Mutating a minibinder against the Lon protease N-terminal domain

An arginine projects from a strand at this binding site, offering both a charged tip and a long hydrocarbon stem. It belongs to the target, the N-terminal domain of the mitochondrial Lon protease homolog of Scheffersomyces stipitis.

Target sequence: LLAIPMKDRPPLPGRPFAINITDPEVIRSIYTIIDKREPYFVLFHVKDPNEGDTDVINSKDSVYNIGVHCQIIRHTTPRPGVFNVLGYPLERCSLADLSTPSEKKGETETRKEGENFPTSYLKGLKVSYATVKPVKDEPFDKTSTDIKSLVESLKALLSKMGAKNPLEKLQIKEGTELVNDPPRFADFVGSTIHGDPKKIQEILESLNIQTRLSKALELLKVEL

Starting binder, 79 residues in three helices: GREEYVKESKEFIDALKAKIEKLKDDPARKKGVLEAKDLLNFIEEIYDELKNEPMTDAQAENTYKQLIDYVIVAIGKLQ

Structure prediction before any mutation:
């Protein structure tokens, strides 16, 4: 899958996001996967946001191992050279293998007349591709009083934000629809927090639902 | 209905404009405000389509859902 670095807060499953892309090879790759009717890519959160402004993952070690498998919903060009992608994070995934442009630069293919046929026309785009594995949440007890208590605590804090304007009303409505689905509710809360990207990455990496809810609660308390 | 979608979309647009105006001079939010302005321009294009173009009830609902997705993203850029 096409692999794209995220320097800001990583998105959490279930809530749309947008990214701006300026690398011409990455833009071409996105058009290619849309044209093939397979509009999917993976996002991995960069460990060091000061490592430069790039749309290409150049090393497995530069990103956290848990990211998100995403669908492209729409794209637009707000100005020349800038490509905006509206994406939807579908599920967690782990990075199993990464093919980078720098590893490809050292390859030289020598062909003799009569050998095997040429490679695909799409070969050689200078982008990174990831092999990923689905990552599933740990099973949890829906009757757990600890989980119910965490959900109620999160609901109470969210209600303190108020619903004075249409934007706040929208977020309250989103949260209300998810309270009976603790994994999704935890991800929703995490997606609304203005906080340290590393702390949001910890929520993304929390496969235990009680732990995920607890981490979201800690962050929401700090924001309020 | 389509009339309700149009009314609600206008309310979201107005609320986004107000929040952008409040944050426009905050240097910590400069990047997020720029990105939200780009998103708002596209939201207004979707709004104009929803308001003015012929479409079925199902098409109007889908158009409104896409507008809502962009509103959600814009909220995130302004946090």
């Amino acid at each position: 899958l096409l692999a794209i670095p995220m320097k800001d807060r990583p998105p959490l499953p279930g809530r749309p996001f947008a990214i701006n892309i300026t690398d011409p090879e990455v833009i071409r790759s996105i058009y290619t996967i849309i044209d093939k009717r397979e509009p999917y890519f993976v996002l991995f959160h960069v460990k060091d946001p000061n490592e430069g402004d790039t749309d290409v993952i150049n090393s497995k070690d530069s990103v956290y191992n848990i990211g998100v498998h995403c669908q492209i919903i729409r794209h637009t060009t707000p100005r020349p050279g800038v490509f905006n992608v509206l994406g939807y994070p579908l599920e967690r995934c782990s990075l199993a293998d990464l093919s980078t442009p720098s590893e490809k630069k050292g390859e030289t293919e020598t062909r003799k007349e009569g050998e095997n046929f040429p490679t695909s026309y799409l070969k050689g785009l200078k982008v990174s591709y990831a092999t990923v594995k689905p990552v599933k949440d740990e099973p949890f007890d829906k009757t757990s009083t600890d989980i119910k208590s965490l959900v109620e605590s999160l609901k109470a804090l969210l209600s303190k934000m108020g619903a004075k304007n249409p934007l706040e009303k929208l977020q309250i409505k989103e949260g209300t629809e998810l309270v009976n689905d603790p994994p999704r509710f935890a991800d929703f809360v995490g997606s609304t927090i203005h906080g340290d990207p590393k702390k949001i990455q910890e929520i993304l990496e929390s496969l235990n639902i009680q732990t995920r809810l607890s981490k979201a609660l800690e962050l929401l308390k700090v924001e309020l | 209905g389509r009339e309700e979608y149009v009314k609600e979309s206008k309310e979201f647009i107005d609320a986004l404009k107000a929040k952008i105006e409040k944050l426009k001079d905050d240097p910590a939010r400069k990047k997020g405000v720029l990105e939200a302005k780009d998103l708002l321009n596209f939201i207004e294009e979707i709004y104009d389509e929803l308001k003015n173009e012929p479409m079925t009830d199902a098409q109007a609902e889908n158009t409104y859902k896409q507008l809502i997705d962009y509103v959600i993203v814009a909220i995130g850029k302004l946090q």

Every structure here is computed, and every verdict on binding is inferred from those structures without measurement. Each design is built on and compared with the best so far, called the template.

1. What does R29->K + D38->E do in binder helix 2? R29 grazes target H194, while D38 rests on target P78 and forms a salt bridge with target R79. Predicted affinity is higher, and this design becomes the template. K29 has no lasting contact, while E38 keeps the bridge and hydrogen-bonds to target N20. Glutamate's extra reach may help, though neither mutation is tested alone.

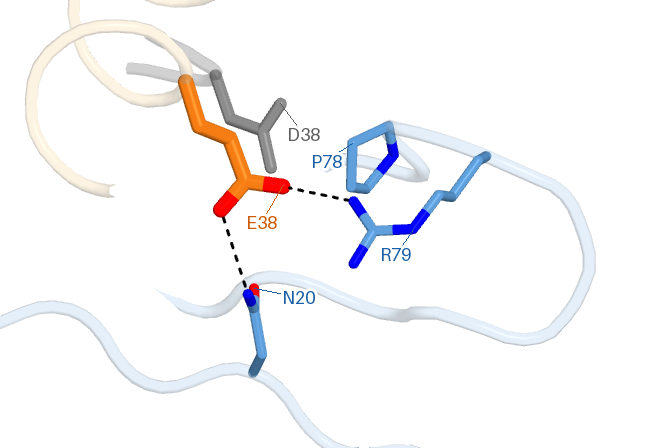
D38->E is shown with the old side chain gray, the new one orange and target N20, P78 and R79 blue. Throughout, dashed lines are the polar contacts of just the one model drawn; the text goes by what most predictions agree on, which may be fewer bonds.

2. How does helix 3 take D69->L + I72->Y? Binder D69 touches target P16 and L86, and I72 touches target R15, P16 and E174. The pair is predicted to be tolerated, and the template stays. L69 additionally reaches target I73 and Y88, while Y72 adds target L170 and a hydrogen bond to E174. Binder I68 loses target L170, which may offset these gains.

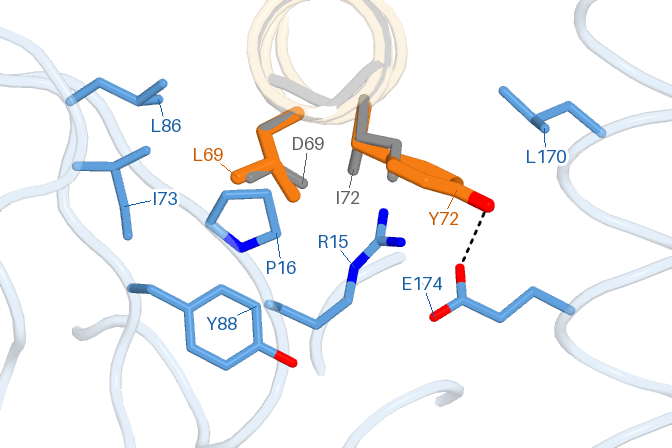
D69->L + I72->Y appears beside target R15, P16, I73, Y88 and E174.

3. What about Q66->E + V73->A, also in helix 3? Binder Q66 lies against target I73 and R74, hydrogen-bonding to the arginine, and binder V73 covers target P16 and F17. Predicted affinity hardly moves, so the template stands. E66 forms a salt bridge with target R74, and A73 retains only target F17. The bridge may merely repay the cost of drawing two charges away from water.

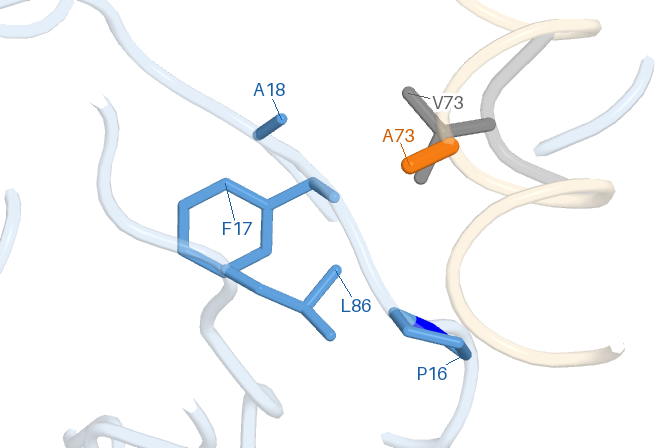
Binder V73->A faces target P16, F17, A18 and L86.

4. Does F42->M + I72->V make a difference? Binder F42, in helix 2, meets target T76, P78 and N84, and I72 spans target R15, P16 and E174. The mutations are predicted to be tolerated and are not kept. M42 holds the same partners, while V72 keeps only target P16. Flexible, nonpolar methionine seems an adequate substitute for the ring.

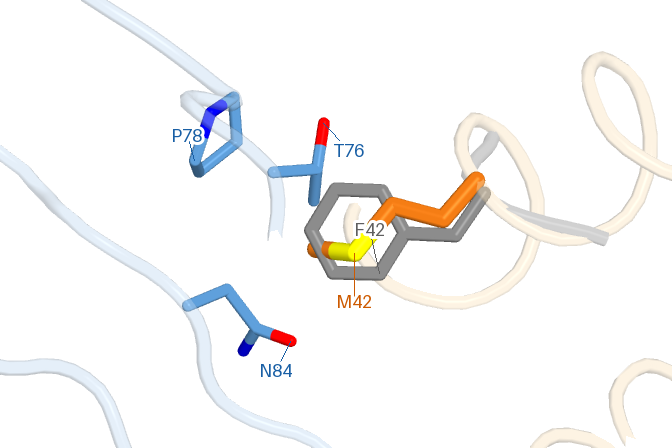
F42->M is drawn with target T76, P78 and N84.

5. What happens with Q66->E + I72->V, altering the binder's contacts with target I73 and R74 and with target R15, P16 and E174? Predicted affinity is lower, and the template remains. E66 pairs with the charge of target R74 but no longer lies along it, and V72 misses target E174. Each mutation is tolerated in another pairing, so two small packing losses may be adding up.

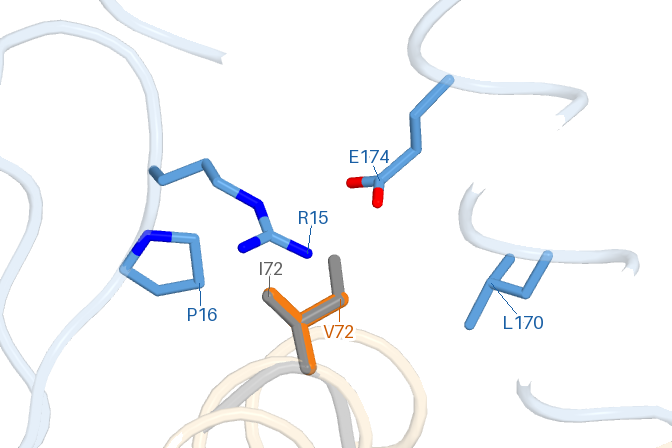
I72->V sits near target R15, P16, L170 and E174.

6. How does F42->T + Q66->L fare? The binder's F42 touches target T76, P78 and N84, and its Q66 touches target I73 and hydrogen-bonds to R74. This design is predicted to be advantageous and becomes the template. T42 only brushes target T76, while L66 lies against target R74. Leucine plausibly suits the arginine's hydrocarbon stem, but removing the ring could contribute too.

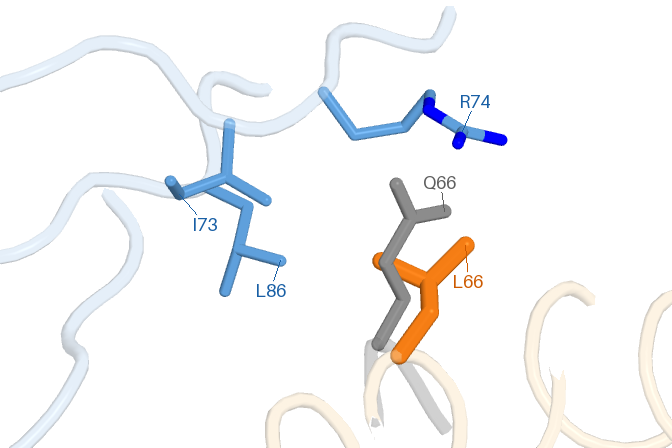
Q66->L is shown with target I73, R74 and L86.

7. What follows from P27->K + D69->L? Binder P27, in helix 2, makes no lasting target contact, and D69 rests on target P16. Predicted affinity is about the same, so neither is retained. K27 remains out of contact and L69 still meets target P16, suggesting that this contact does not need a negative charge.

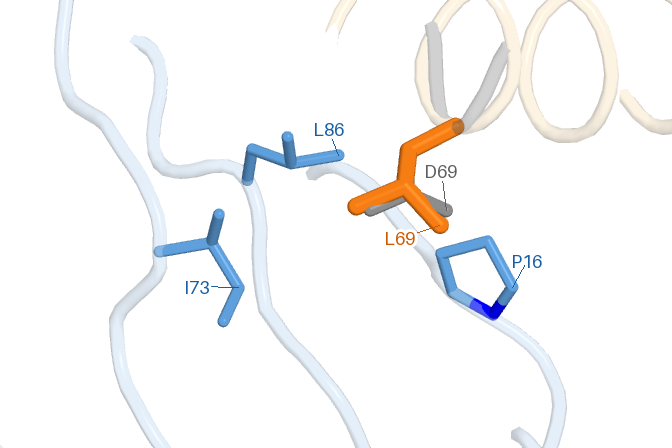
D69->L appears near target P16, I73 and L86.

8. How does the interface respond to F12->W + I68->V? Binder F12, in helix 1, covers target P166 and L170, and I68, in helix 3, shares L170. The pair is predicted to be neutral, leaving the template in place. W12 adds target L167 and a hydrogen bond to the P166 backbone, while V68 scarcely reaches L170. Gain and loss may cancel.

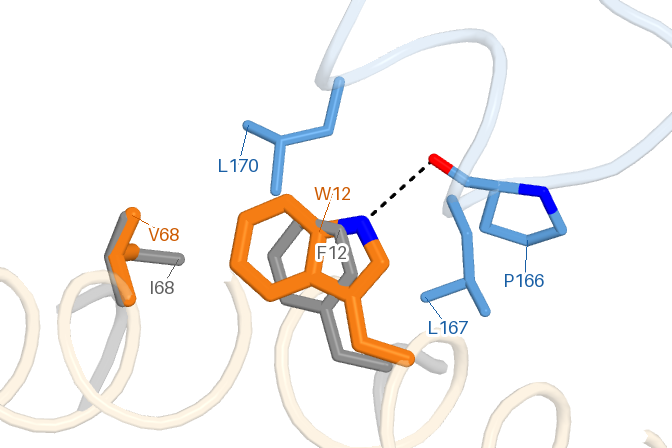
F12->W + I68->V is drawn against target P166, L167 and L170.

9. What does D69->Y + Y70->S do in helix 3, where D69 touches target P16 and Y70 lies on target R74 and L86? Predicted affinity is far lower, and the design is dropped. Y69 adds a hydrogen bond to target E174, but S70 keeps only target L86. The binder shifts, pulling its A15 and L16 off target L167. Losing the ring at 70 may remove a support, or adding one at 69 may crowd the interface.

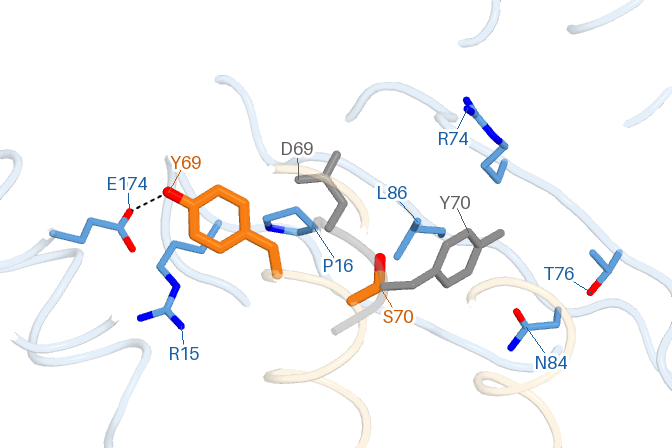
D69->Y + Y70->S is shown among target P16, R74, L86 and E174.

10. And A15->V + L66->E? Binder A15, in helix 1, nestles against target P166 and L167, and L66 leans on target R74. This is predicted to be severely damaging, so the template holds. V15 meets target N165 and L167, and E66 touches target I73 and bridges to R74. Binder F12 loses target L170, and binder L16 loses target L167. Since E66 can be tolerated, the likelier cause is branched valine prying helix 1 out of position.

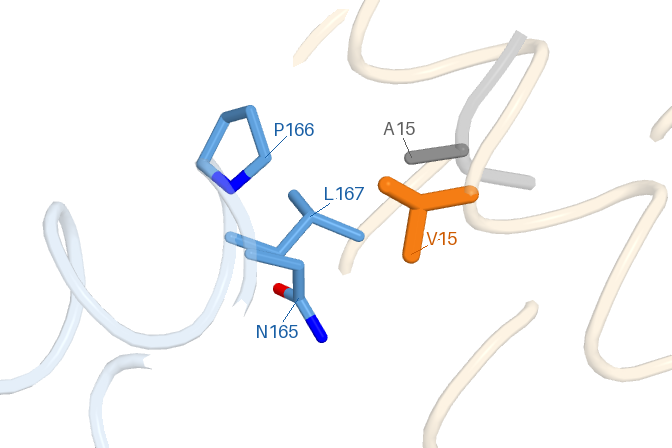
A15->V lies beside target N165, P166 and L167.

11. What comes of I75->E + K77->W, late in helix 3? Binder I75 contacts target L167, and K77 hydrogen-bonds to the backbone of target A18. Predicted affinity is lower, and both are discarded. E75 still meets L167, and W77 rests on A18 without the hydrogen bond. Binder A15 and L16 lose target L167. A charge beside that leucine may be costly, as may the missing bond.

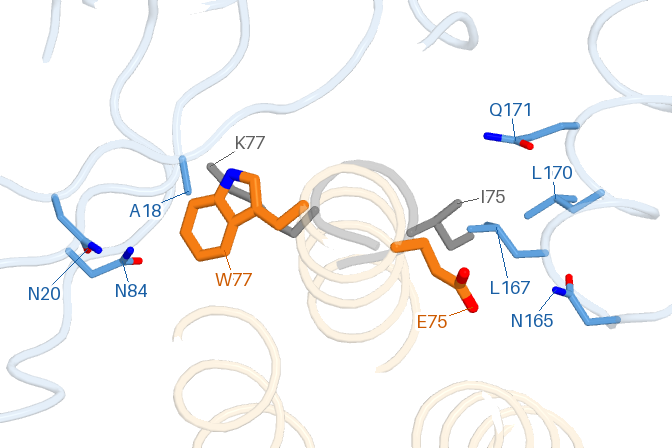
I75->E + K77->W appears with target A18, N20, L167 and Q171.

12. How does D69->M + V73->A compare? Binder D69 touches target P16, and binder V73 touches target P16, F17 and A18. Predicted affinity is slightly higher, making this the template. M69 spans target P16 and I73, binder A73 keeps target F17, and binder L39 now reaches target A18. A smaller residue may let its neighbours settle closer while methionine adds nonpolar contact, but their shares cannot be separated.

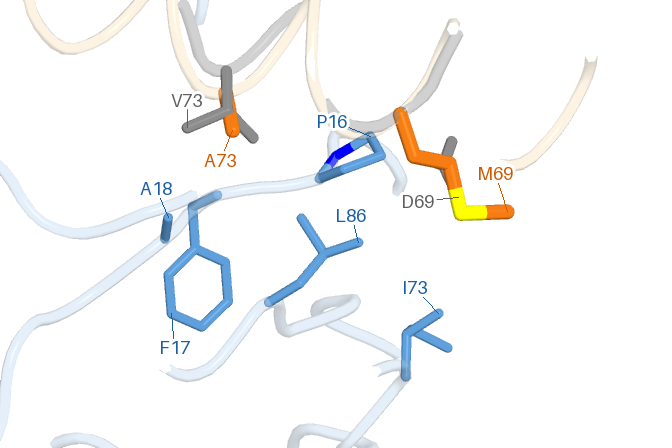
D69->M + V73->A faces target P16, F17, A18 and I73.

13. Does E38->D + L66->E matter? Binder E38 contacts target P78 and bridges to target R79, while L66 rests on target R74. Both together are predicted to be tolerated, and the template is unchanged. D38 preserves both contacts, and E66 trades packing for a salt bridge. Either acid apparently serves at 38, which cautions against crediting glutamate alone for design 1.

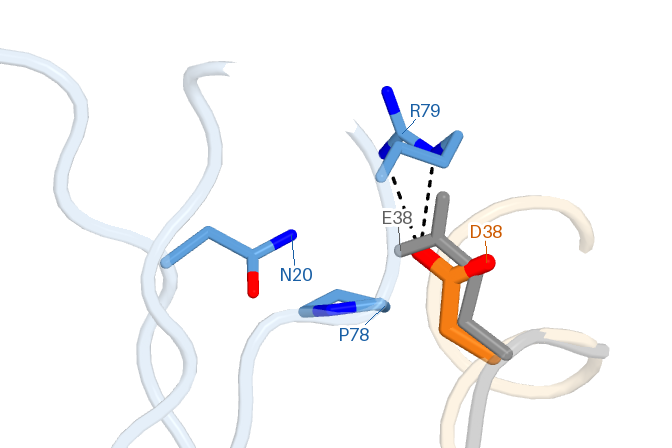
E38->D is drawn with target N20, P78 and R79.

14. What of L39->T + I68->V? Binder L39, in helix 2, touches target A18, and I68 now only grazes target L170. Predicted affinity stays level, and neither is carried forward. T39 loses contact, while V68 rests on L170. Both positions may be peripheral.

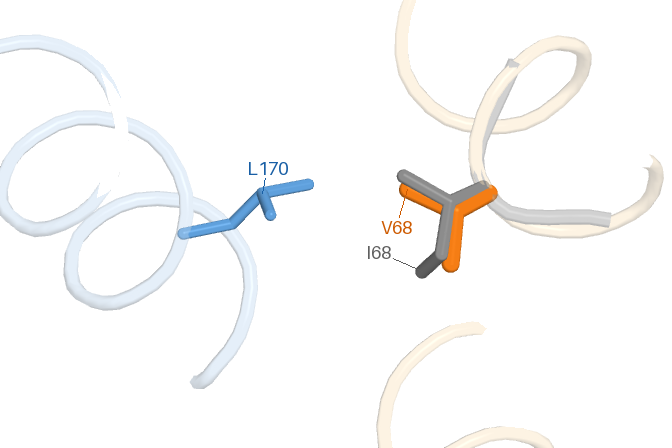
I68->V is shown next to target L170.

15. What does K19->L + E49->K bring? Binder K19, in helix 1, skims target L167, and E49, in helix 2, has no regular target partner. The design is predicted to be neutral, so the template stays. L19 still only skims L167 and K49 finds no partner, probably because both lie at the margin of the interface.

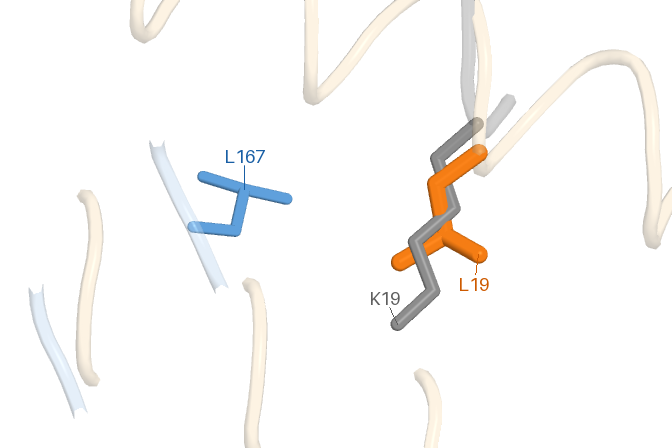
K19->L appears near target L167.

16. How is L39->Y + A73->W received, given that binder L39 touches target A18 and binder A73 touches target F17? It is predicted to be strongly damaging and is not kept. Y39 stays on A18, and W73 spreads over target P16, F17, A18 and L86. The binder moves, however, and its F12 loses target P166 and L170. The added bulk probably acts as a wedge against the strand.

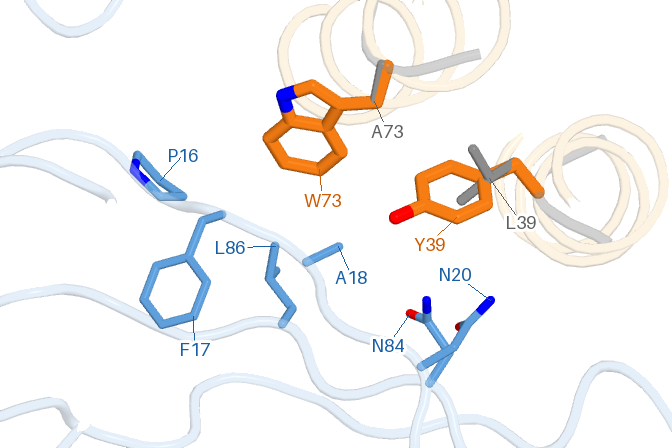
L39->Y + A73->W is shown near target P16, F17, A18 and L86, with the old binder overlaid on the new pose.

Design 12 is the best overall, with predicted affinity far higher than the start's and a confidently modelled interface. It carries R29->K + D38->E + F42->T + Q66->L + D69->M + V73->A.

Final sequence: GREEYVKESKEFIDALKAKIEKLKDDPAKKKGVLEAKELLNTIEEIYDELKNEPMTDAQAENTYKLLIMYVIAAIGKLQ

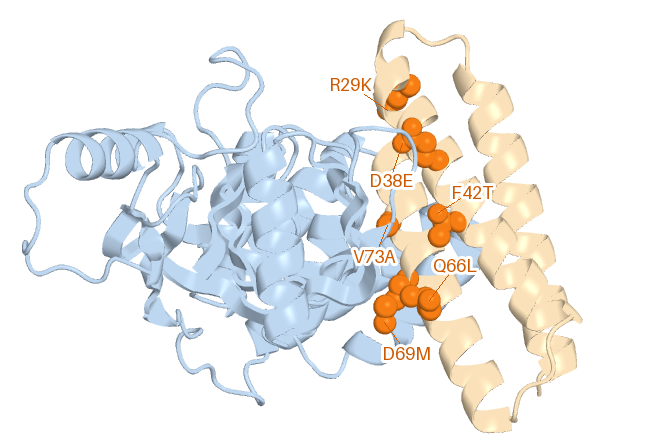
The whole final complex shows the target in pale blue, the binder in pale orange and side chains that differ from the start as orange spheres.

The predictions favor a binder that covers two target surfaces at once. On the target helix bearing P166, L167 and L170, they favor an aromatic residue at binder position 12, alanine at 15, and aliphatic side chains at 16 and 75. All three severely damaging designs lose part of this packing.

Across the target's strands and loops, they favor binder leucine at 66 and tyrosine at 70 against target R74, flexible methionine at 69 and isoleucine at 72 against target P16, and a small residue at 73 facing target F17. Polar contacts complete the rim: a binder acid at 38 for target R79, lysine at 77 for the target A18 backbone, and binder Q79 for target T192 and H194.

The mutations to avoid, each judged as part of a pair, are valine at binder position 15, large rings at 39 and 73, moving the tyrosine from 70 to 69, and an acid at 75 with tryptophan at 77. A salt bridge from position 66 to target R74 accompanies no predicted gain. Above all, the predictions favor side chains that fit without unseating the rest of the binder.